Designing a minibinder for a Streptomyces PLAT domain protein

The target is a PLAT domain-containing protein from Streptomyces, and the sequence used here may be a single domain of it. The site is a surface of strands and adjoining loops, rich in threonine and dotted with hydrophobic and charged side chains.

Target sequence: MDAYEGDGSHSKFIGSETAFITTGTHKKFQAPGKRWYRLDITCDTQGVDELTLTLSRGSKEQAYAIGCGDTEADQFNIPPGGTFTVQVDPVKDGTGLVKWRLNTVAEDNVDGCNDDIDGCDG

Starting minibinder, 69 residues: GIDLSKLNDSQKKKALKIIKAILEGGEDEDEDEDDDEETRELKKIAREEYRKLMNDPNAGLWKDLLKDV

Backbone model:
Amino acid sequence: MDAYEGDGSHSKFIGSETAFITTGTHKKFQAPGKRWYRLDITCDTQGVDELTLTLSRGSKEQAYAIGCGDTEADQFNIPPGGTFTVQVDPVKDGTGLVKWRLNTVAEDNVDGCNDDIDGCDG
Amino acid sequence: GIDLSKLNDSQKKKALKIIKAILEGGEDEDEDEDDDEETRELKKIAREEYRKLMNDPNAGLWKDLLKDV
Repeated sequence: MDAYEGDGSHSKFIGSETAFITTGTHKKFQAPGKRWYRLDITCDTQGVDELTLTLSRGSKEQAYAIGCGDTEADQFNIPPGGTFTVQVDPVKDGTGLVKWRLNTVAEDNVDGCNDDIDGCDG
Repeated sequence: GIDLSKLNDSQKKKALKIIKAILEGGEDEDEDEDDDEETRELKKIAREEYRKLMNDPNAGLWKDLLKDV
């Protein structure tokens, strides 16, 4: 098997999408097994400095402000636990793009705050 | 006129692909006499959004953001 198929210590690309900020995004990911996920998200916008990202699973959810127009992606960790949703709220009037990328991540590579669905101070 | 907010998701995806083609090819999408009415409208909308994006000081980020379109 390829090294990226191993459990626990390898990263695997799951998917990505670019959308207009007037559409935003709303994606549901099947997350079987005991895999950790890392979401990277970036945006470039005019007239809008931040977007709102909501990560949710079942009744749990957490909202974050995503700064736009820099070269660094914001990163979020999603623990094992089944299907989760990534939502970026549409902006009614605005120009810009938002892009997300999702990978699995090895548990050993998840550092510090590691559950961005529940929030770290929960 | 028609603007981006009036498009459905499929139309928005087509508009993104047109914008990507303009950015990466350095070419304006040409109006083609074989285009149907929907395609002509999408090209108009994509060109307008392209002009708005070109006013963005972070123009280099667009190429990376559009890479997966």

In the starting model, the binder's L4 and its first helix (K12, A15, L16, I19) gather around target F20. Its second helix meets target Q46 and T95, and its third lies across target D44, L97 and K99.

Each mutant makes one or more substitutions in the best design so far and is compared with it. Every structure here, and every gain or loss in binding, is computed rather than measured.

Q: What do L4Y, L16I and K52N do together?

A: Predicted binding is weaker. In the starting binder, L4 and L16 rest against target F20, while K52 touches target T95 and makes a backbone hydrogen bond with Q46. The mutant cannot be placed reliably on the target, so its contacts are unknown and no single substitution can be blamed.

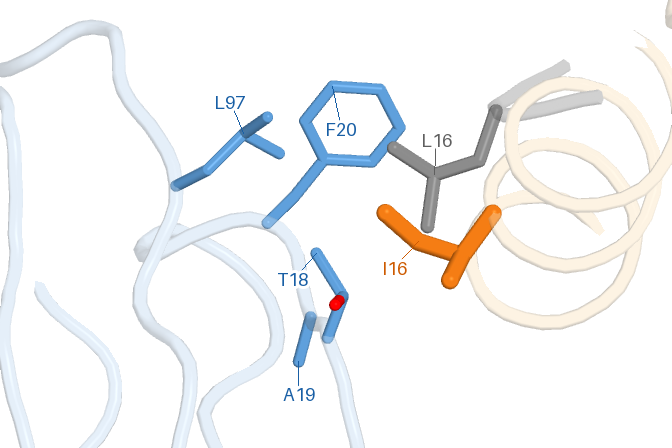
L16I near target T18, A19, F20 and L97, with the old side chain in gray, the new one in orange and target residues in blue. Dashes in these pictures mark polar contacts in a single prediction; the text counts only contacts that most of the models share.

Q: What about L4I, L16D and K52L at the same positions?

A: This mutant is also predicted to bind more weakly. L16D puts a charge where the binder's leucine met the ring of target F20. Burying a carboxylate there is plausibly costly, but with other substitutions present and no dependable model of the complex, that remains an inference.

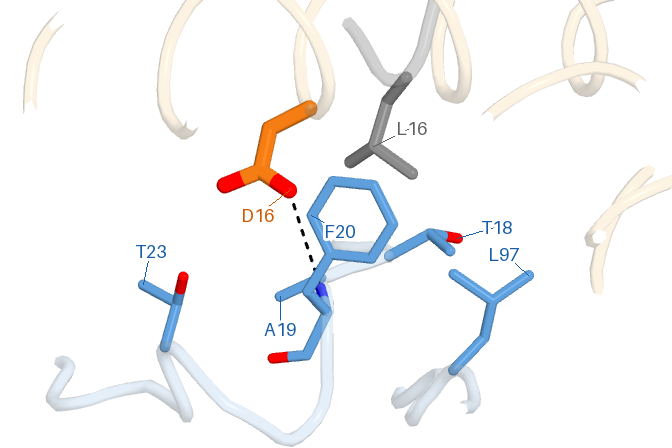
L16D beside target T18, A19, F20, T23 and L97.

Q: How does the binder fare with L4V, K52L and N55F?

A: Its predicted binding weakens. Valine shortens a side chain that reached target F20, and the other substitutions make the second helix greasier next to the polar target Q46. Binder K52 and N55 both made backbone hydrogen bonds with that glutamine, and the new pose is too uncertain to show whether they survive.

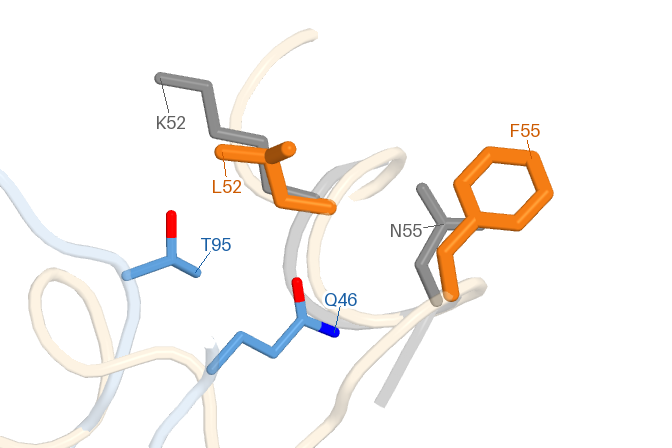
N55F and K52L near target Q46 and T95, with the mutant overlaid on the earlier design's pose.

Q: What happens with L16M alone?

A: The result is weaker predicted binding. Methionine is hydrophobic like the leucine that touched target F20, though longer and more flexible. Even this mild change leaves the binder without a convincing pose, and the contacts do not say why.

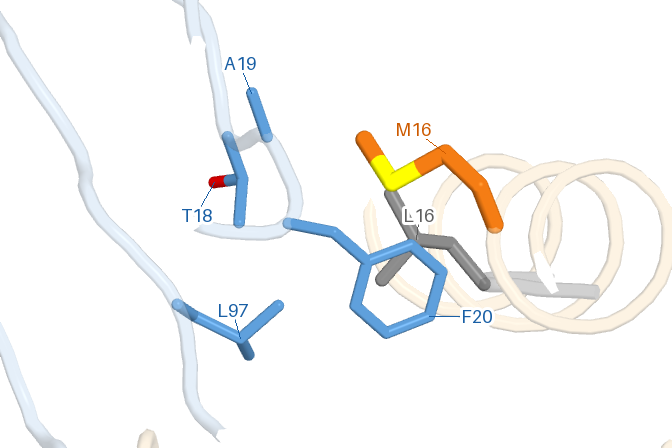
L16M among target T18, A19, F20 and L97.

Q: And if L16M is paired with D56G?

A: Again, predicted binding is weaker. Binder D56, in the loop before the third helix, touches target Q46 and sits close to the like-charged target D44. Glycine removes that charge but may also loosen the loop, and no trustworthy complex emerges.

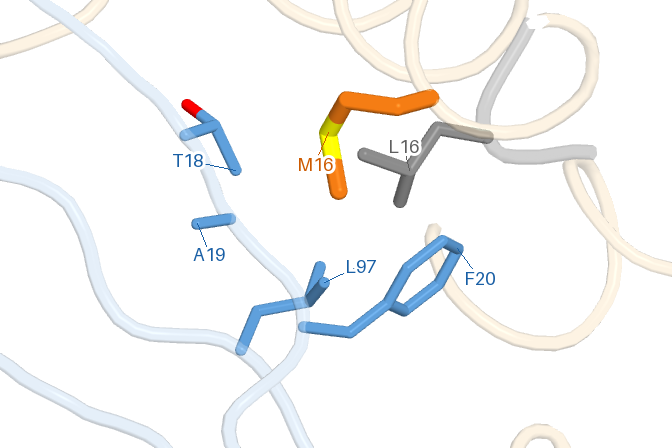
L16M in the mutant that also carries D56G, with target T18, A19, F20 and L97.

Q: What comes of two loop substitutions, L4K and N58Q?

A: They weaken predicted binding. Lysine brings a charge to a binder position that leaned on target F20, while N58 only grazed target D44 and G69. Losing the hydrophobic contact is one possible cause, although the mutant's placement is unresolved.

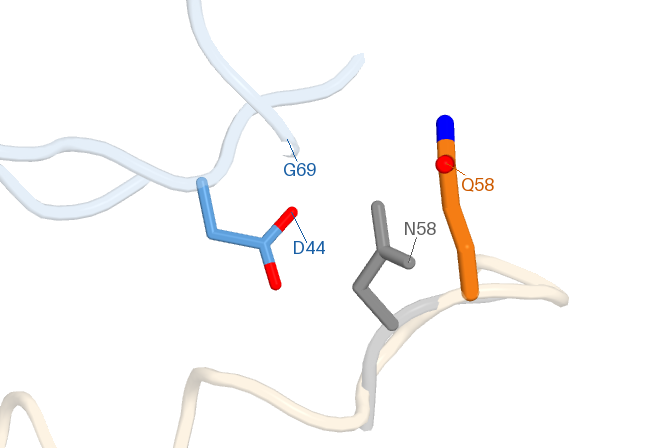
N58Q next to target D44 and G69.

Q: How do L4F and L65N affect the design?

A: Binding is predicted to be weaker. Binder L65, on the third helix, nestles against target D44, L97 and K99 and has a backbone hydrogen bond with T18. A small polar asparagine probably fills that space poorly, but there is no reliable pose, and the bulkier ring at position 4 may also matter.

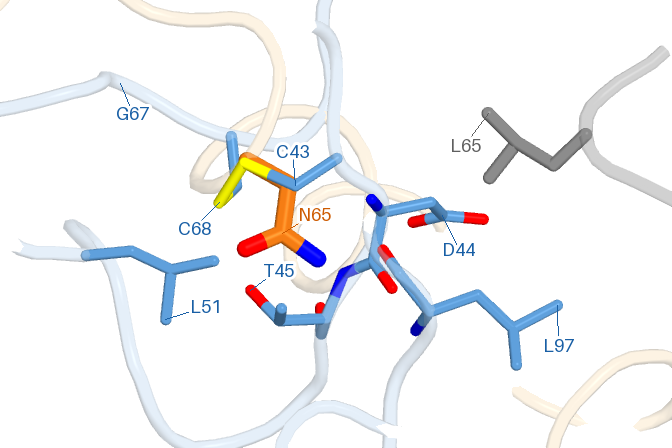
L65N, superposed on the earlier design's pose, with target residues including C43, D44, T45 and L97.

Q: What is the effect of K52R with N58I?

A: Modelled binding comes out weaker. Arginine keeps the binder's positive charge near target T95, while isoleucine removes a polar loop side chain near target D44. The mutant has no well-defined position on the target, and the old contacts offer no clear explanation.

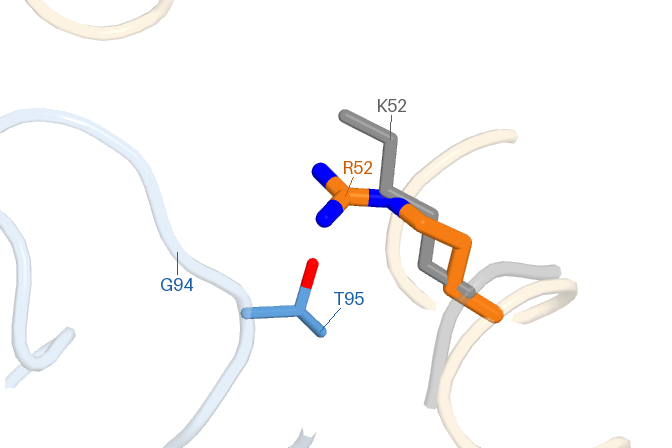
K52R by target G94 and T95, shown in the earlier design's pose.

Q: What does L16V do by itself?

A: It gives weaker predicted binding. Valine is shorter than leucine and less comfortable in a helix, so it may reach target F20 less well, though no firm pose confirms this. Length cannot be the whole story, since methionine also loses in this background.

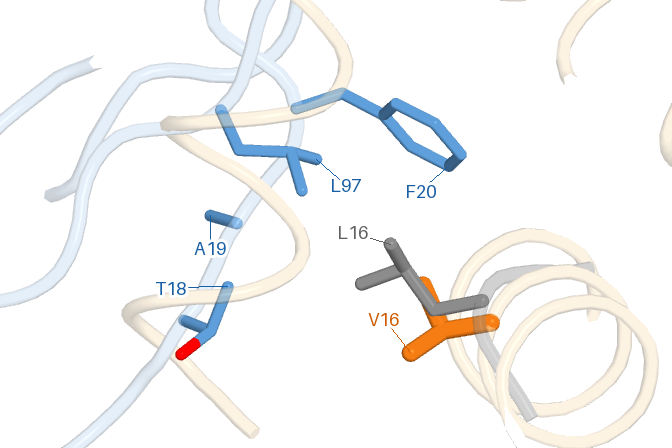
L16V laid onto the earlier design's pose, near target T18, A19, F20 and L97.

Q: How about W62L, in the third helix?

A: Predicted binding is weaker, so the starting sequence remains the best design so far. The binder's tryptophan lies against target D44 and donates a hydrogen bond to it. A leucine side chain cannot make that bond, but the mutant's pose is too doubtful to establish this as the cause.

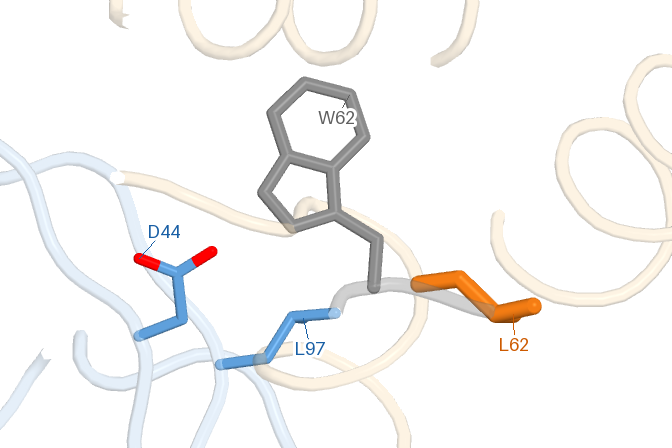
W62L with target D44 and L97, overlaid on the earlier design's pose.

Q: What follows from D64Y and K67E on the same helix?

A: Predicted binding is stronger. Binder D64 only brushed target K99, whereas Y64 lies against target T42 and K99 and makes a backbone hydrogen bond with the lysine. An aromatic ring suits a threonine methyl group and the hydrocarbon stem of a lysine. Binder position 67 goes from no consistent contact to a light touch on K99, now with a complementary charge. Either substitution could contribute, and both are carried forward.

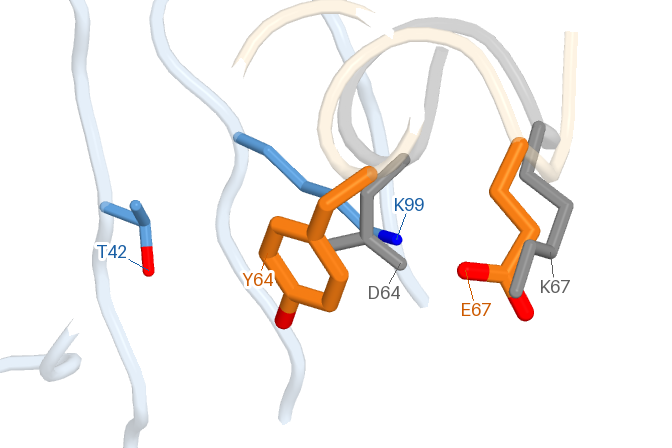
D64Y and K67E alongside target T42 and K99.

Q: On this new background, what do L53F and L66K do?

A: Predicted binding becomes much weaker. Binder L53 rested on target T95, and L66 on target L97. A phenyl ring may crowd the first spot and a charge may suit the second poorly, but with no credible pose the two effects cannot be separated.

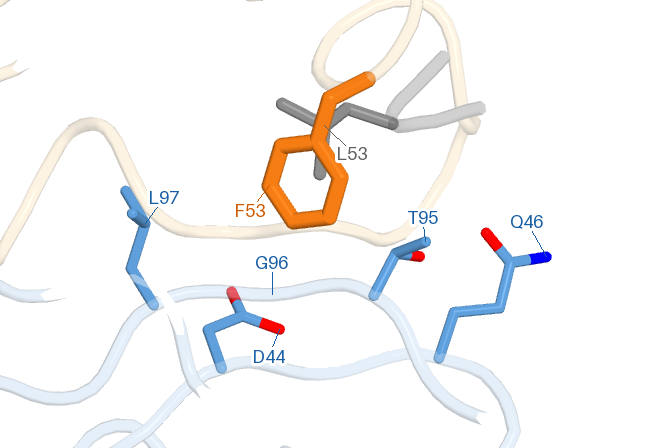
L53F amid target D44, Q46, T95, G96 and L97.

Q: What does W62L do with Y64 and E67 in place?

A: This time predicted binding is much stronger, and L62 joins the best design so far. The leucine still touches target D44 but gives up the tryptophan's hydrogen bond and its contact with target L97. Elsewhere, binder K52 loses its backbone hydrogen bond with target Q46, and binder D56 no longer sits close to the negative charge of D44.

Relief of that repulsion may help, although the contacts alone do not explain so large a gain. Since the same substitution hurt the starting design, its value depends on its neighbours. Perhaps Y64 and E67 hold the helix well enough for a smaller residue to let it settle.

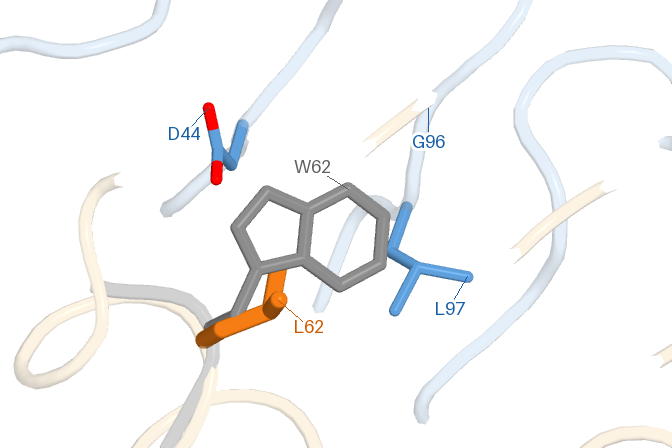
W62L in the binder carrying Y64 and E67, near target D44, G96 and L97.

Q: Where do L61F, L65F and D68S lead?

A: To much weaker predicted binding. Binder L61 touched target D44 and G69, and L65 fitted among target T42, C43, D44, L97 and K99. Binder D68 formed a hydrogen bond with target S16 and salt bridges with K99 and R101. Serine cannot replace those charge pairs and the rings may be too bulky, though the mutant yields no secure pose to check.

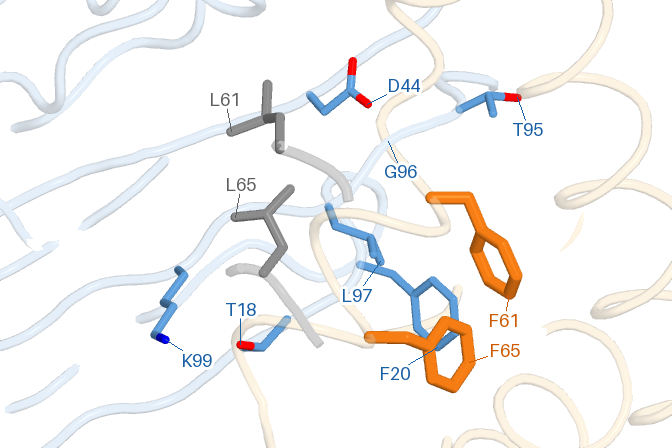
L65F and L61F placed on the earlier design's pose, with target residues including T18, D44, L97 and K99.

Q: What if the second helix takes E49L, K52N and L53I?

A: The mutant is predicted to bind far more weakly. Binder E49 contacted target F20, K52 contacted T95, and L53 spanned T95 and L97. Shortening the lysine or moving the leucine's branch point could spoil that fit, but the new arrangement is uncertain.

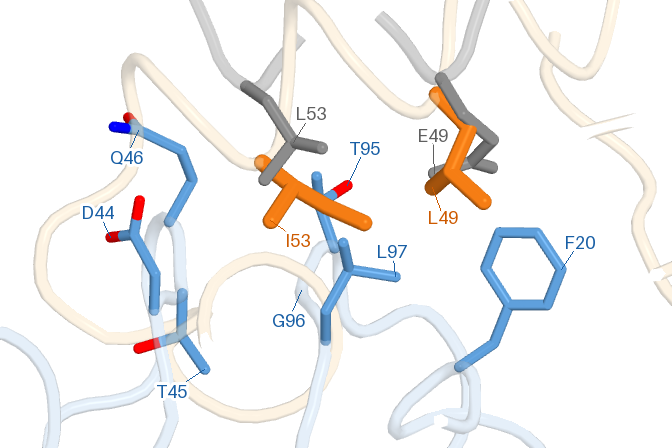
L53I and E49L in the earlier design's pose, with target residues including F20, T95 and L97.

Q: How do L4A, K12M and Y64D play out?

A: Computed binding is weaker. Binder A4 trades contact with target F20 for a backbone hydrogen bond with T23. M12 loses the lysine's hydrogen bond to target T23 but lies against A19, F20 and T23, while binder L7 and L16 pick up target F20 and L97, respectively. D64 keeps the backbone hydrogen bond with target K99 but loses the tyrosine's packing on T42 and K99. The losses seem to outweigh the gains, and none of these substitutions is kept.

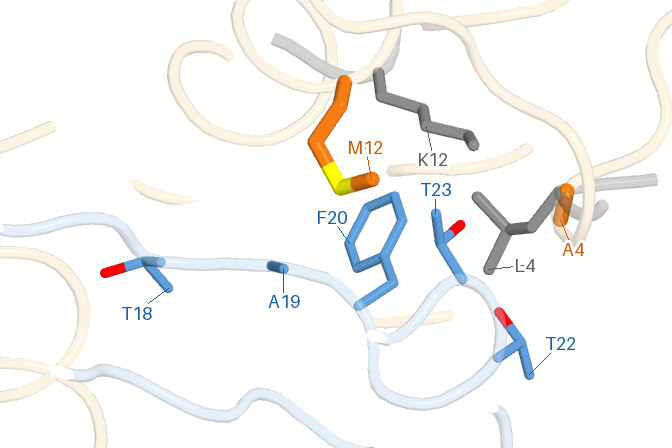
K12M and L4A near target T18, A19, F20, T22 and T23.

Q: What happens when L16M comes with E49I and D56S?

A: Predicted binding gets stronger, and all three are carried forward. Where binder L16 touched only target F20, M16 stretches across T18, A19, F20 and L97. I49 replaces a charge beside target F20 with a hydrophobic group that also reaches T95. S56 swaps a backbone hydrogen bond with target Q46 for a hydrogen bond with D44, a natural partner for a hydroxyl.

Elsewhere, binder K52 regains its backbone bond with target Q46, and N58 meets target D44 and bonds to the backbone of C43. Some packing disappears: binder K12 on target T23, A15 on F20, and L61 on D44. Because L16M hurt the starting design, any benefit from methionine probably depends on context, and no one substitution earns the credit.

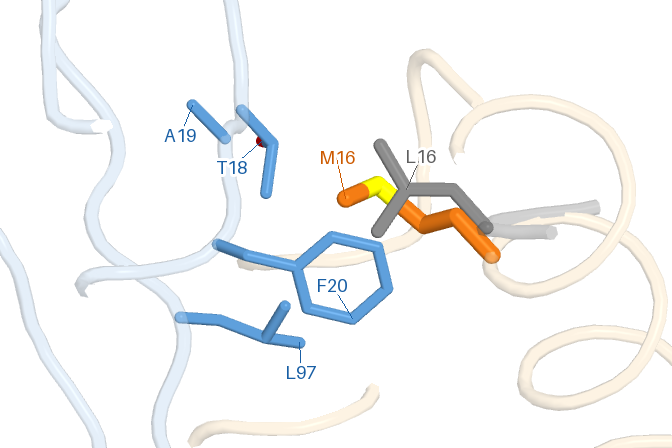
L16M in the mutant that also carries I49 and S56, with target T18, A19, F20 and L97.

Q: What does restoring two original residues, through M16L and Y64D, do?

A: It makes predicted binding much weaker. The binder gives up the methionine that spanned target T18 to L97 and the tyrosine that covered target T42 and K99, and it no longer has a reliable pose. Both mutants containing Y64D fare worse, which suggests that the ring matters, although neither isolates it.

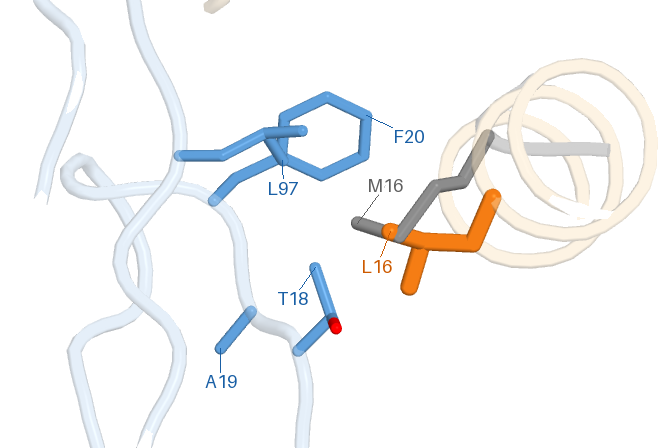
M16L beside target T18, A19, F20 and L97.

The best design overall carries L16M, E49I, D56S, W62L, D64Y and K67E. Its predicted binding is much stronger than that of the starting design, and its interface is modelled with confidence.

Final sequence: GIDLSKLNDSQKKKAMKIIKAILEGGEDEDEDEDDDEETRELKKIAREIYRKLMNSPNAGLLKYLLEDV

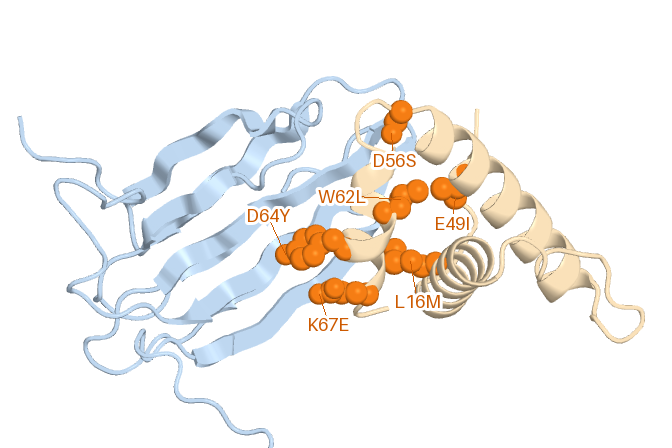
The whole final complex, with the target in pale blue, the binder in pale orange and side chains that differ from the start as orange spheres.

The predictions favor a binder that covers target F20 and L97 with hydrophobic side chains. Binder L4, M16, I19 and I49 surround F20, while M16, L53, L65 and L66 meet L97. Around target K99, they favor an aromatic ring at binder position 64 and acidic residues at 67 and 68, both of which form salt bridges in the final model. Near target D44, they favor neutral partners: binder S56 to make a hydrogen bond, N58 to bond with the nearby target backbone, and leucine at 62 once Y64 and E67 are present.

The changes to avoid, judging mostly from mutants with several substitutions, are charged or polar residues at binder positions 4, 16, 65 and 66, phenylalanine in place of the leucines at 53, 61 and 65, and loss of Y64 or D68. No mutant that replaces L4 or K52 comes out ahead. The preferences at 16 and 62 are conditional, since methionine and leucine each weaken predicted binding in the starting design yet both belong to the best one.